# Nanobody Design Against a Glutaredoxin Family Protein

The target is a glutaredoxin family protein from Candidatus Saccharibacteria.

Target sequence: MNAAKNITVYTTSSCAYCVMVKKWLSAKGRMFQEVNLDDAPNERQRLYQMSGQLTVPVTVVSDASGRQDITVGWNPAKLAAALAD

Starting nanobody, numbered sequentially along its chain: EVQLAESGGGLVEPGGSLRLSCAASGRTSSIYSMGWGRQAPGKQRELVATILRDGSAFYVDSVKGRFTISRDNAKNTVYLQMNSLKPEDTAVYYCNAVLDIDYGHYRRSWGQGTQVTVSS

A model of the two together, with the target as the first chain:
Amino acid sequence: MNAAKNITVYTTSSCAYCVMVKKWLSAKGRMFQEVNLDDAPNERQRLYQMSGQLTVPVTVVSDASGRQDITVGWNPAKLAAALAD
Amino acid sequence: EVQLAESGGGLVEPGGSLRLSCAASGRTSSIYSMGWGRQAPGKQRELVATILRDGSAFYVDSVKGRFTISRDNAKNTVYLQMNSLKPEDTAVYYCNAVLDIDYGHYRRSWGQGTQVTVSS
């Protein structure tokens, strides 16, 4: 199976680093789903369960096996590592 | 990296109970949370229950009051007590662990799954 990866970015409406992550992903040609916590407050609990904190951005990269790499904040080196096969 | 070994699945009648176990081995000192997800035929996998390092437990609404997650810290093992089972609970149940890799980086891994079938 090809190493297809799904990307989800957790954001809020007033979040400069979230814009940086989204622009970085778009510049890499990557599609992603966005979960805006201002629109989905129940998702804040899920964020806490996966990352131990409530700040955004949080980027979740899932591979075909279901393994997830979860990056908190604007960190292009860790984002690039999560996207690498 | 952690390895996760599930057990306890099976066939049970509606209204019955099952207890799932998941033992973690490997880099267990990095585990931030453990829990269970499930995947029913034709559906996406969903998180069902999560227990954090501090013992806080979280559940999806459809199982609240029926399922209980617990943890034996000495054994790095979590349990899912499933009571009042319904046919809708039929699924493959997967253990998962979220590891705190380093600051700002977490990794979720899943076990191989155990089948739970609730059928008359």

All structures and outcomes here are computed rather than measured, and real binding may differ.

## CDR3 and the other binding loops

Q: Is a variant with the binder changes Y32F and Y106V worth pursuing for binding?

A: No, it is predicted to bind far worse than the starting design, our reference. In CDR1, Y32 hydrogen-bonds to the backbone of target Y48. In CDR3, Y106 bonds to the backbones of target S51 and I70 and rests against both, as well as V72. The variant drops both hydroxyls and one ring, but has no reliably modelled position on the target to show which loss matters.

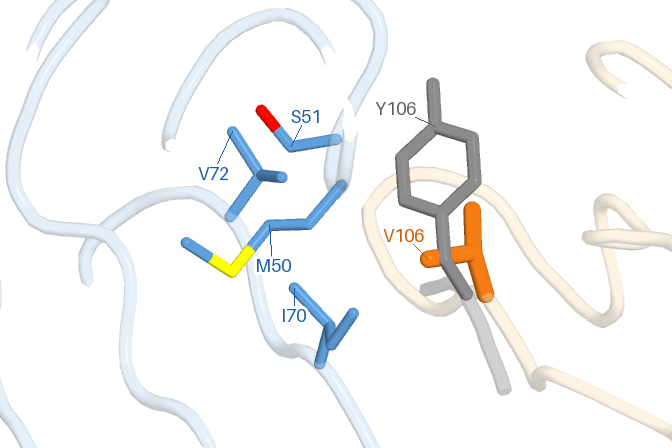
Y106V beside target M50, S51, I70 and V72, with the old side chain gray, the new one orange and target residues blue. Only one of the repeated predictions is pictured each time, with dashes for its possible hydrogen bonds; the text follows the consensus of the predictions, so the two can differ.

Q: Where does L52V with Y106I belong: stronger binder, weaker binder, or no change?

A: Weaker binder, by a large predicted margin. L52, in CDR2, leans against target Y48 in the reference. Both replacements are hydrophobic but smaller, so lost reach is plausible, though the variant's placement is too uncertain to confirm it.

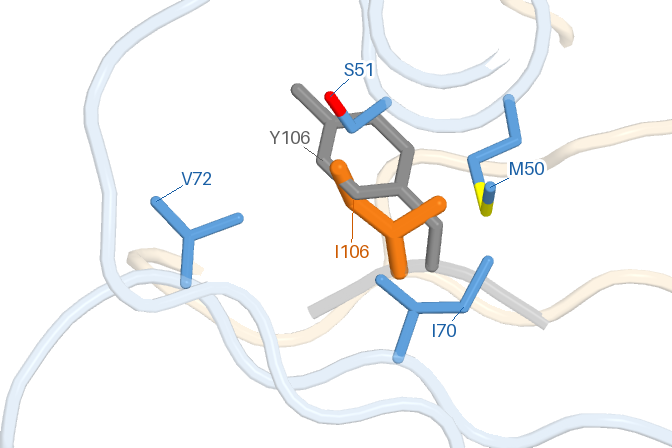
Y106I with target M50, S51, I70 and V72.

Q: Suppose someone swaps in G104P. Is that an upgrade for binding?

A: No, it is a steep predicted downgrade, with no convincing bound arrangement. G104, in CDR3, shares a backbone hydrogen bond with V72 on a target strand. Proline lacks an amide hydrogen and restricts the backbone, either of which could spoil that pairing.

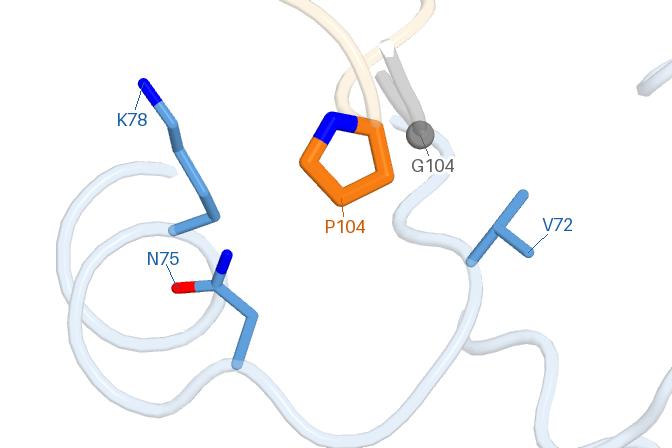
G104P near target V72, N75 and K78.

Q: Is the variant with D102P and Y106Q worse at binding than the reference?

A: Yes, far worse in the prediction. D102, in CDR3, forms a salt bridge with target K78 that proline cannot make, while glutamine removes the ring beside target I70 and V72. The modelled complex is unreliable, and either change could be responsible.

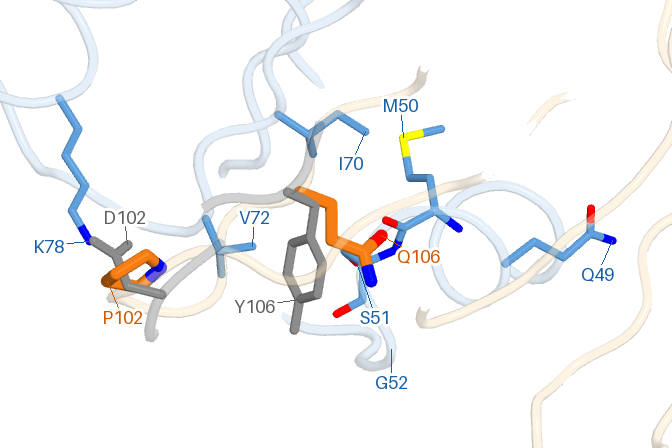
Y106Q and D102P laid onto the reference's pose, with target residues including S51, I70, V72 and K78.

Q: Judge the Y106P variant: does binding to the target drop?

A: Yes, predicted binding drops sharply, and no clear docking emerges. Proline removes the tyrosine's side-chain contacts and probably also disrupts the backbone hydrogen bond to target I70, so this does not show that the ring itself is required.

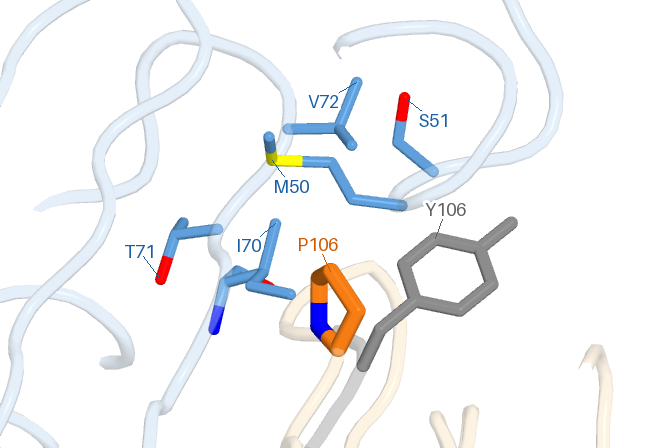
Y106P laid onto the reference's pose, beside target M50, S51, I70, T71 and V72.

Q: Is G104H with R107Y worth pursuing?

A: No, it is expected to bind far worse. R107, in CDR3, makes a salt bridge with target D69 while lying against the like-charged target R67. Tyrosine gives up both the attraction and the possible repulsion, and histidine adds bulk near target V72. Without a trustworthy structure, the cause stays open.

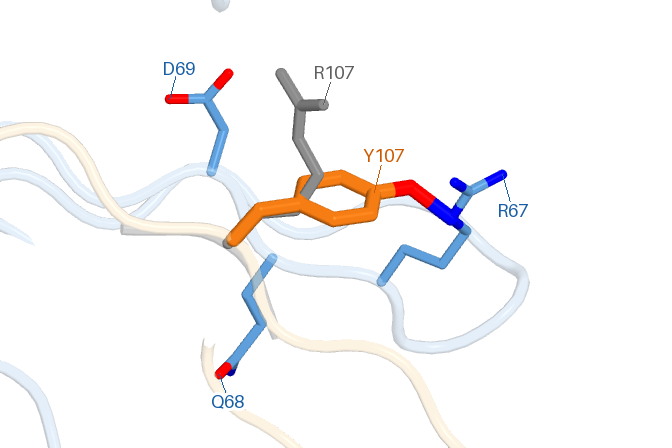
R107Y opposite target R67, Q68 and D69.

Q: Which bin takes L52R with R107K: stronger, weaker, or no change?

A: Weaker, and predicted to be much so. Lysine keeps the positive charge facing target D69 but alters its geometry, while arginine puts a charge where leucine meets target Y48. The variant finds no dependable placement, so contacts cannot explain the result.

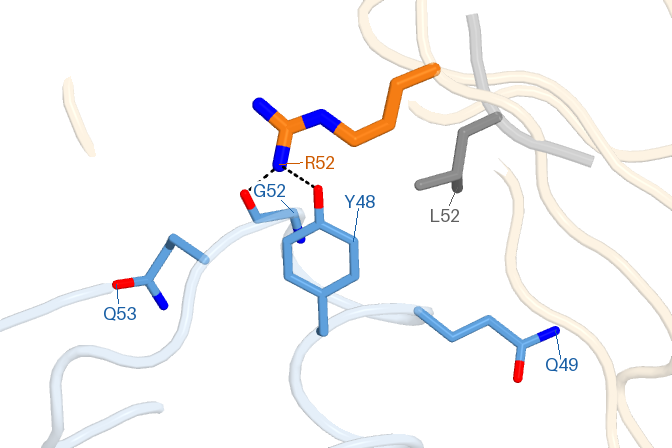
L52R near target Y48, Q49, G52 and Q53.

## Along the target strand at R67 to D69

Q: Suppose the binder takes R108L. Is that an upgrade?

A: No, a predicted downgrade. R108, in CDR3, holds target Q68 through backbone pairing, a further hydrogen bond and side-chain packing. Leucine keeps only the backbone pairing, and binder T50 also loses its hydrogen bond to target Q49. A long, polar side chain seems to suit the glutamine partner better than a hydrophobic one.

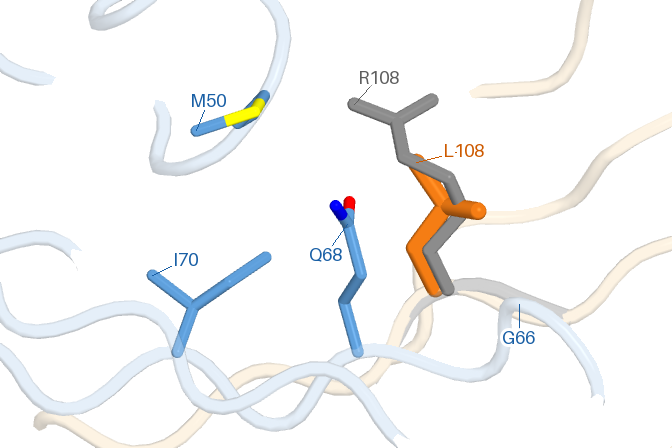
R108L with target M50, G66, Q68 and I70.

Q: Is the R107L variant worse at binding than the reference?

A: Yes, it is modelled as worse. Leucine still touches target D69, and binder H105 now nestles against that aspartate too, but the salt bridge and the contact with target R67 are gone. Those interactions apparently outweigh any cost of holding two arginines close together.

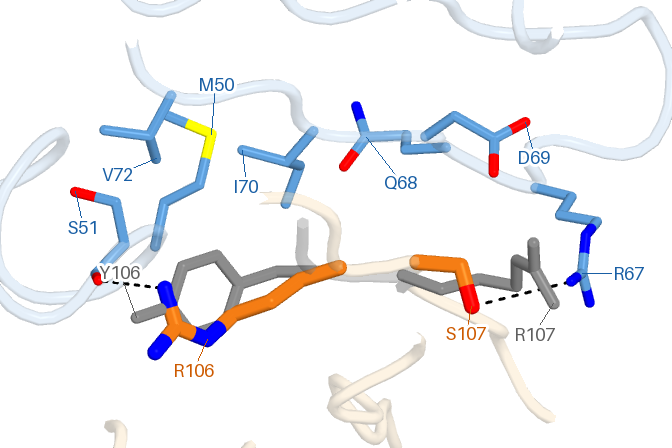
Y106R and R107S with target S51, R67, D69, I70 and V72.

Q: Judge Y106R with R107S: does binding drop?

A: Yes, predicted binding drops steeply, and the complex becomes uncertain. Serine cannot form the salt bridge with target D69, and arginine replaces the ring beside target I70 and V72. Their shares of the loss cannot be separated.

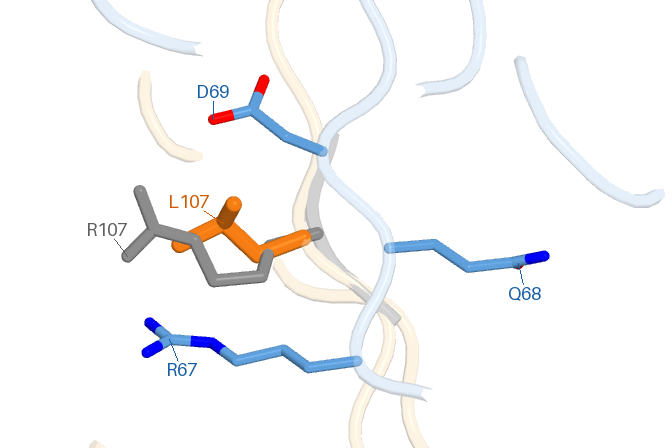
R107L opposite target R67, Q68 and D69.

Q: Is L52A with R108P worth pursuing for binding?

A: No, it is predicted to bind far worse, with no settled position on the target. Alanine offers target Y48 little surface, and proline probably disturbs the backbone pairing with target Q68. Either could contribute.

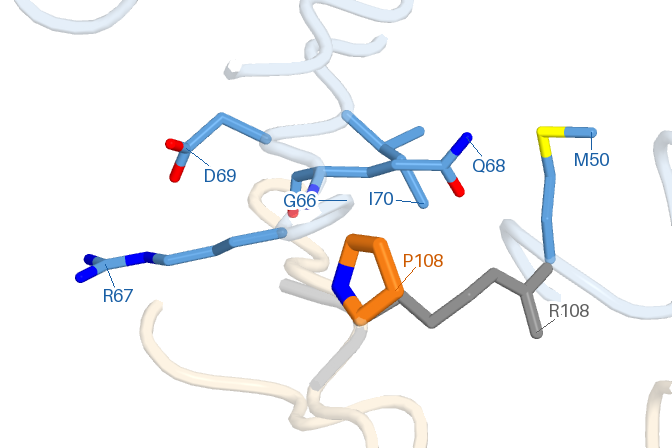
R108P laid onto the reference's pose, with target M50 and G66 through I70.

Q: How does F58R with R108T sort: stronger binder, weaker binder, or no change?

A: A much weaker binder, by prediction. F58, in CDR2, lays its ring against Q45 and Q49 on a target helix. Arginine may fit there poorly, and threonine may be too short to engage target Q68 fully, but the structure is too doubtful to tell.

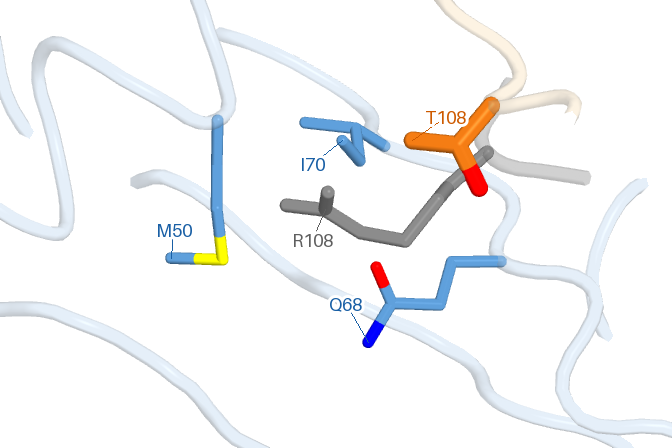
R108T near target M50, Q68 and I70.

Q: Suppose R107T and R108H go in together. Is that an upgrade?

A: No, a large predicted downgrade. The variant removes the arginines that engage target R67, Q68 and D69, and cannot be placed with assurance. This agrees with the losses from replacing each separately with leucine. The starting design remains the reference.

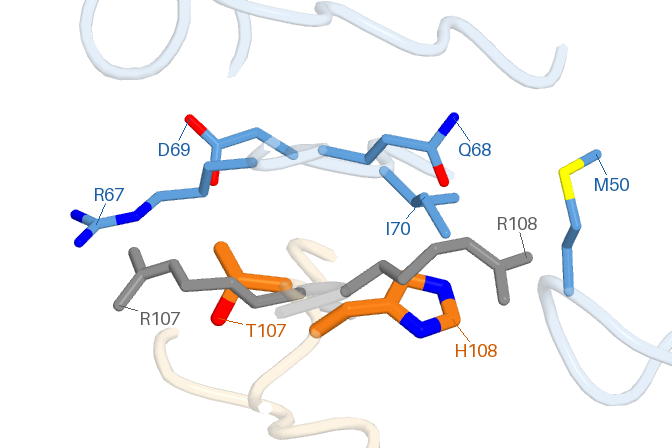
R108H and R107T with target M50 and R67 through I70.

## Around target Y48, Q49 and V72

Q: Is the Y32W variant worse at binding than the reference?

A: No, it is predicted to be better, and Y32W is carried forward into the reference. Tryptophan keeps the contact with target G52, while the hydrogen bond shifts from the backbone of target Y48 to that of Q49. A broader ring that still donates a hydrogen bond may fit this junction of helix and loop more closely.

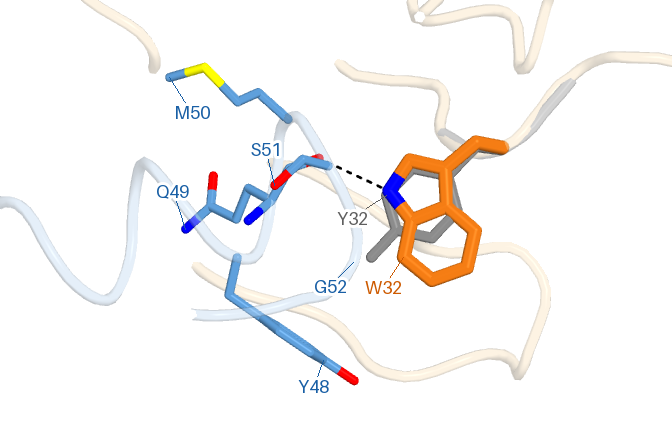
Y32W beside target Y48 through G52.

Q: Judge W32R with F58L: does binding to the target drop?

A: Yes, predicted binding falls a long way. In the reference, binder W32 meets target Q49 and G52, and binder F58 covers target Q45, Y48 and Q49. Losing both aromatic surfaces may loosen the hold on the helix, although no credible complex is available to check.

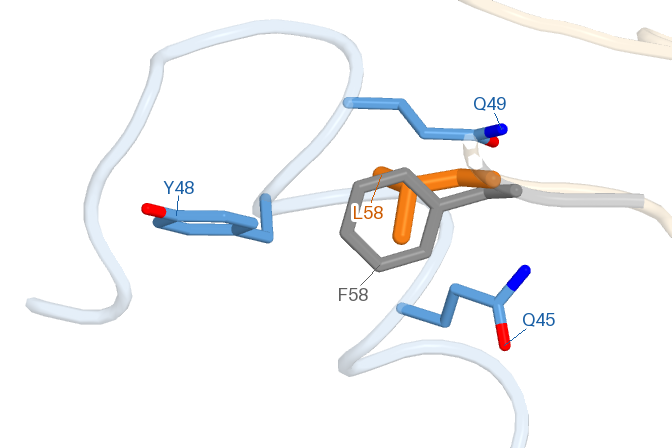
F58L with target Q45, Y48 and Q49.

Q: Is L52T with H105Q worth pursuing?

A: Yes, it is expected to bind far better, and both changes join the reference. Threonine preserves the contact with target Y48. In CDR3, position 105 trades histidine's hydrogen bond to target D69 for glutamine's to target T71, and now sits against target T71 and K78.

Elsewhere, binder W32 gains packing with target Y48 and a bond to its backbone, and binder S33 bonds to the backbone of target Q49, while binder Y103 loses its backbone bond to target K78. Flexible glutamine may suit the strand, and smaller threonine may let CDR1 settle closer, but neither can be credited alone.

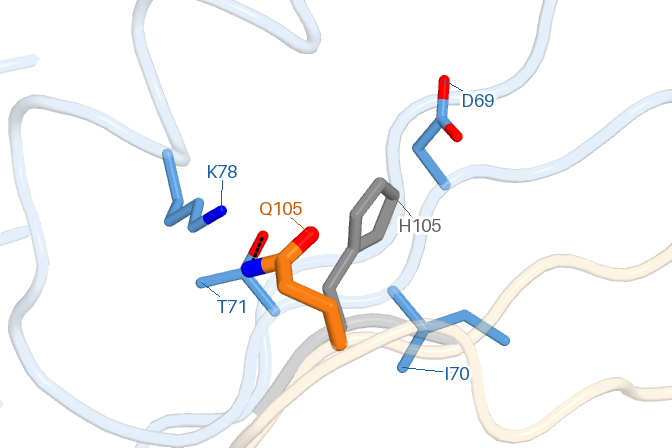
H105Q near target D69, I70, T71 and K78.

Q: Where does F58Y with G104M fall: stronger, weaker, or no change?

A: Far weaker in the prediction, although local contacts give little warning. Tyrosine keeps the contacts with target Q45, Y48 and Q49, and methionine retains the backbone bond to target V72 while adding side-chain contact. However, binder W32 loses its hydrogen bond to target Y48, and binder S33 and T50 lose theirs to target Q49. The cost may lie in that network, whichever change disturbs it.

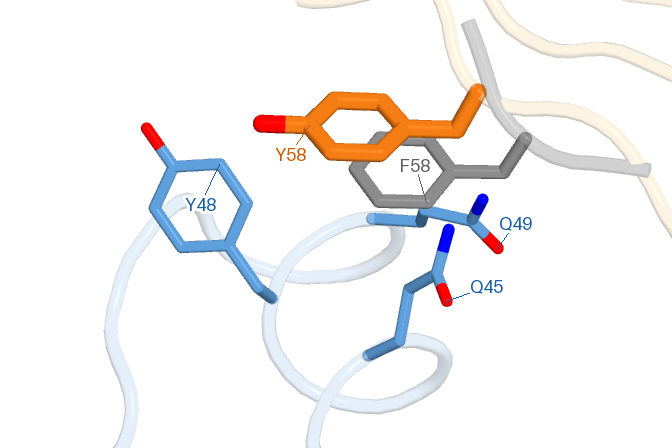
F58Y with target Q45, Y48 and Q49.

Q: Suppose someone swaps in Y106K. Is that an upgrade for binding?

A: No, the prediction is more of a wash, so the reference keeps Y106. Lysine retains backbone pairing with target I70 and contact with target S51 and I70, but loses the S51 hydrogen bond and the V72 contact. Binder F58 also leaves target Y48.

In possible compensation, binder I51 and T52 engage target Q49, and binder S56 bonds to target Q45. Lysine's long carbon chain may partly stand in for the ring, which is dispensable in this background.

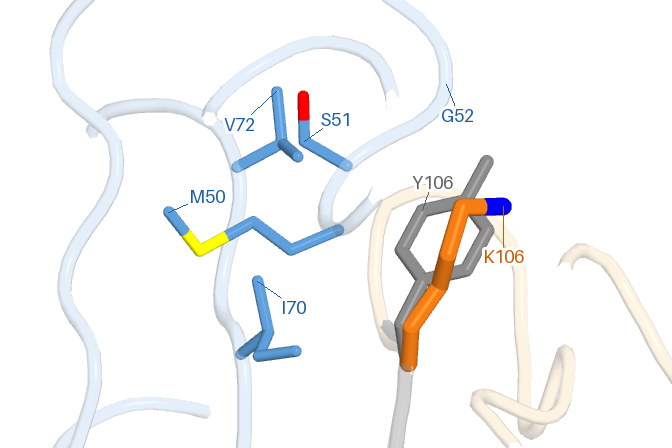
Y106K beside target M50, S51, G52, I70 and V72.

Q: Is the variant with S56R and G104R worse at binding than the reference?

A: No, it is predicted to be better, and both changes are kept. S56, in CDR2, has no consistent target contact, whereas arginine reaches target Y48, whose aromatic ring can favor a positive neighbor. Binder R104 keeps the backbone bond to target V72 and adds side-chain contact. Methionine makes the same contacts in a much poorer variant, so touching target V72 does not by itself explain the gain, and neither arginine is tested alone.

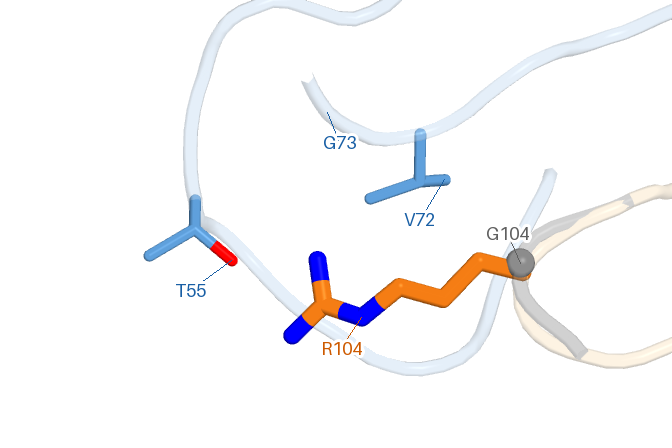
G104R near target T55, V72 and G73.

## The whole interface

The best design carries Y32W, L52T, S56R, G104R and H105Q. It is predicted to bind far better than the start, with a confidently modelled interface.

Final sequence: EVQLAESGGGLVEPGGSLRLSCAASGRTSSIWSMGWGRQAPGKQRELVATITRDGRAFYVDSVKGRFTISRDNAKNTVYLQMNSLKPEDTAVYYCNAVLDIDYRQYRRSWGQGTQVTVSS

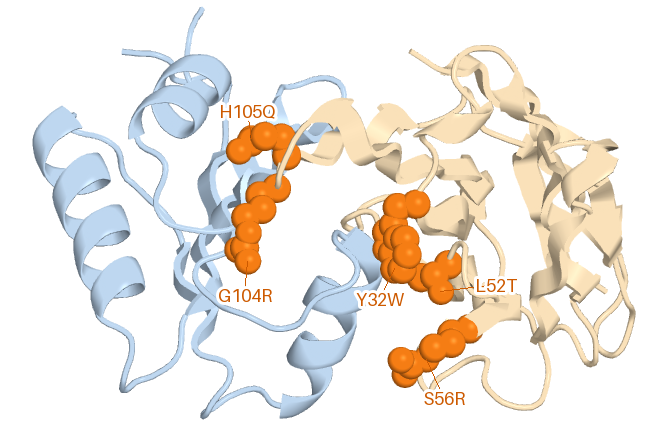
The final complex, with the target pale blue, the binder pale orange and side chains that differ from the start as orange spheres.

Along the target strand, the predictions favor backbone pairing of binder positions 104, 106 and 108 with target V72, I70 and Q68. They prefer arginine at 107 for target D69 and at 108 for target Q68. Position 106 accepts tyrosine or, in the improved background, lysine, and binder D102 supplies a salt bridge to target K78.

At the helix, they favor tryptophan at binder position 32, with F58 as an aromatic surface and S33 and T50 bonding to target Q49. Binder T52 with Q105, and R56 with R104, are supported as pairs.

The predictions argue against proline in the paired stretch of CDR3, replacing R107 or R108, removing both aromatic rings at 32 and 58, and changes that keep local contacts while costing the hydrogen bonds around target Y48 and Q49.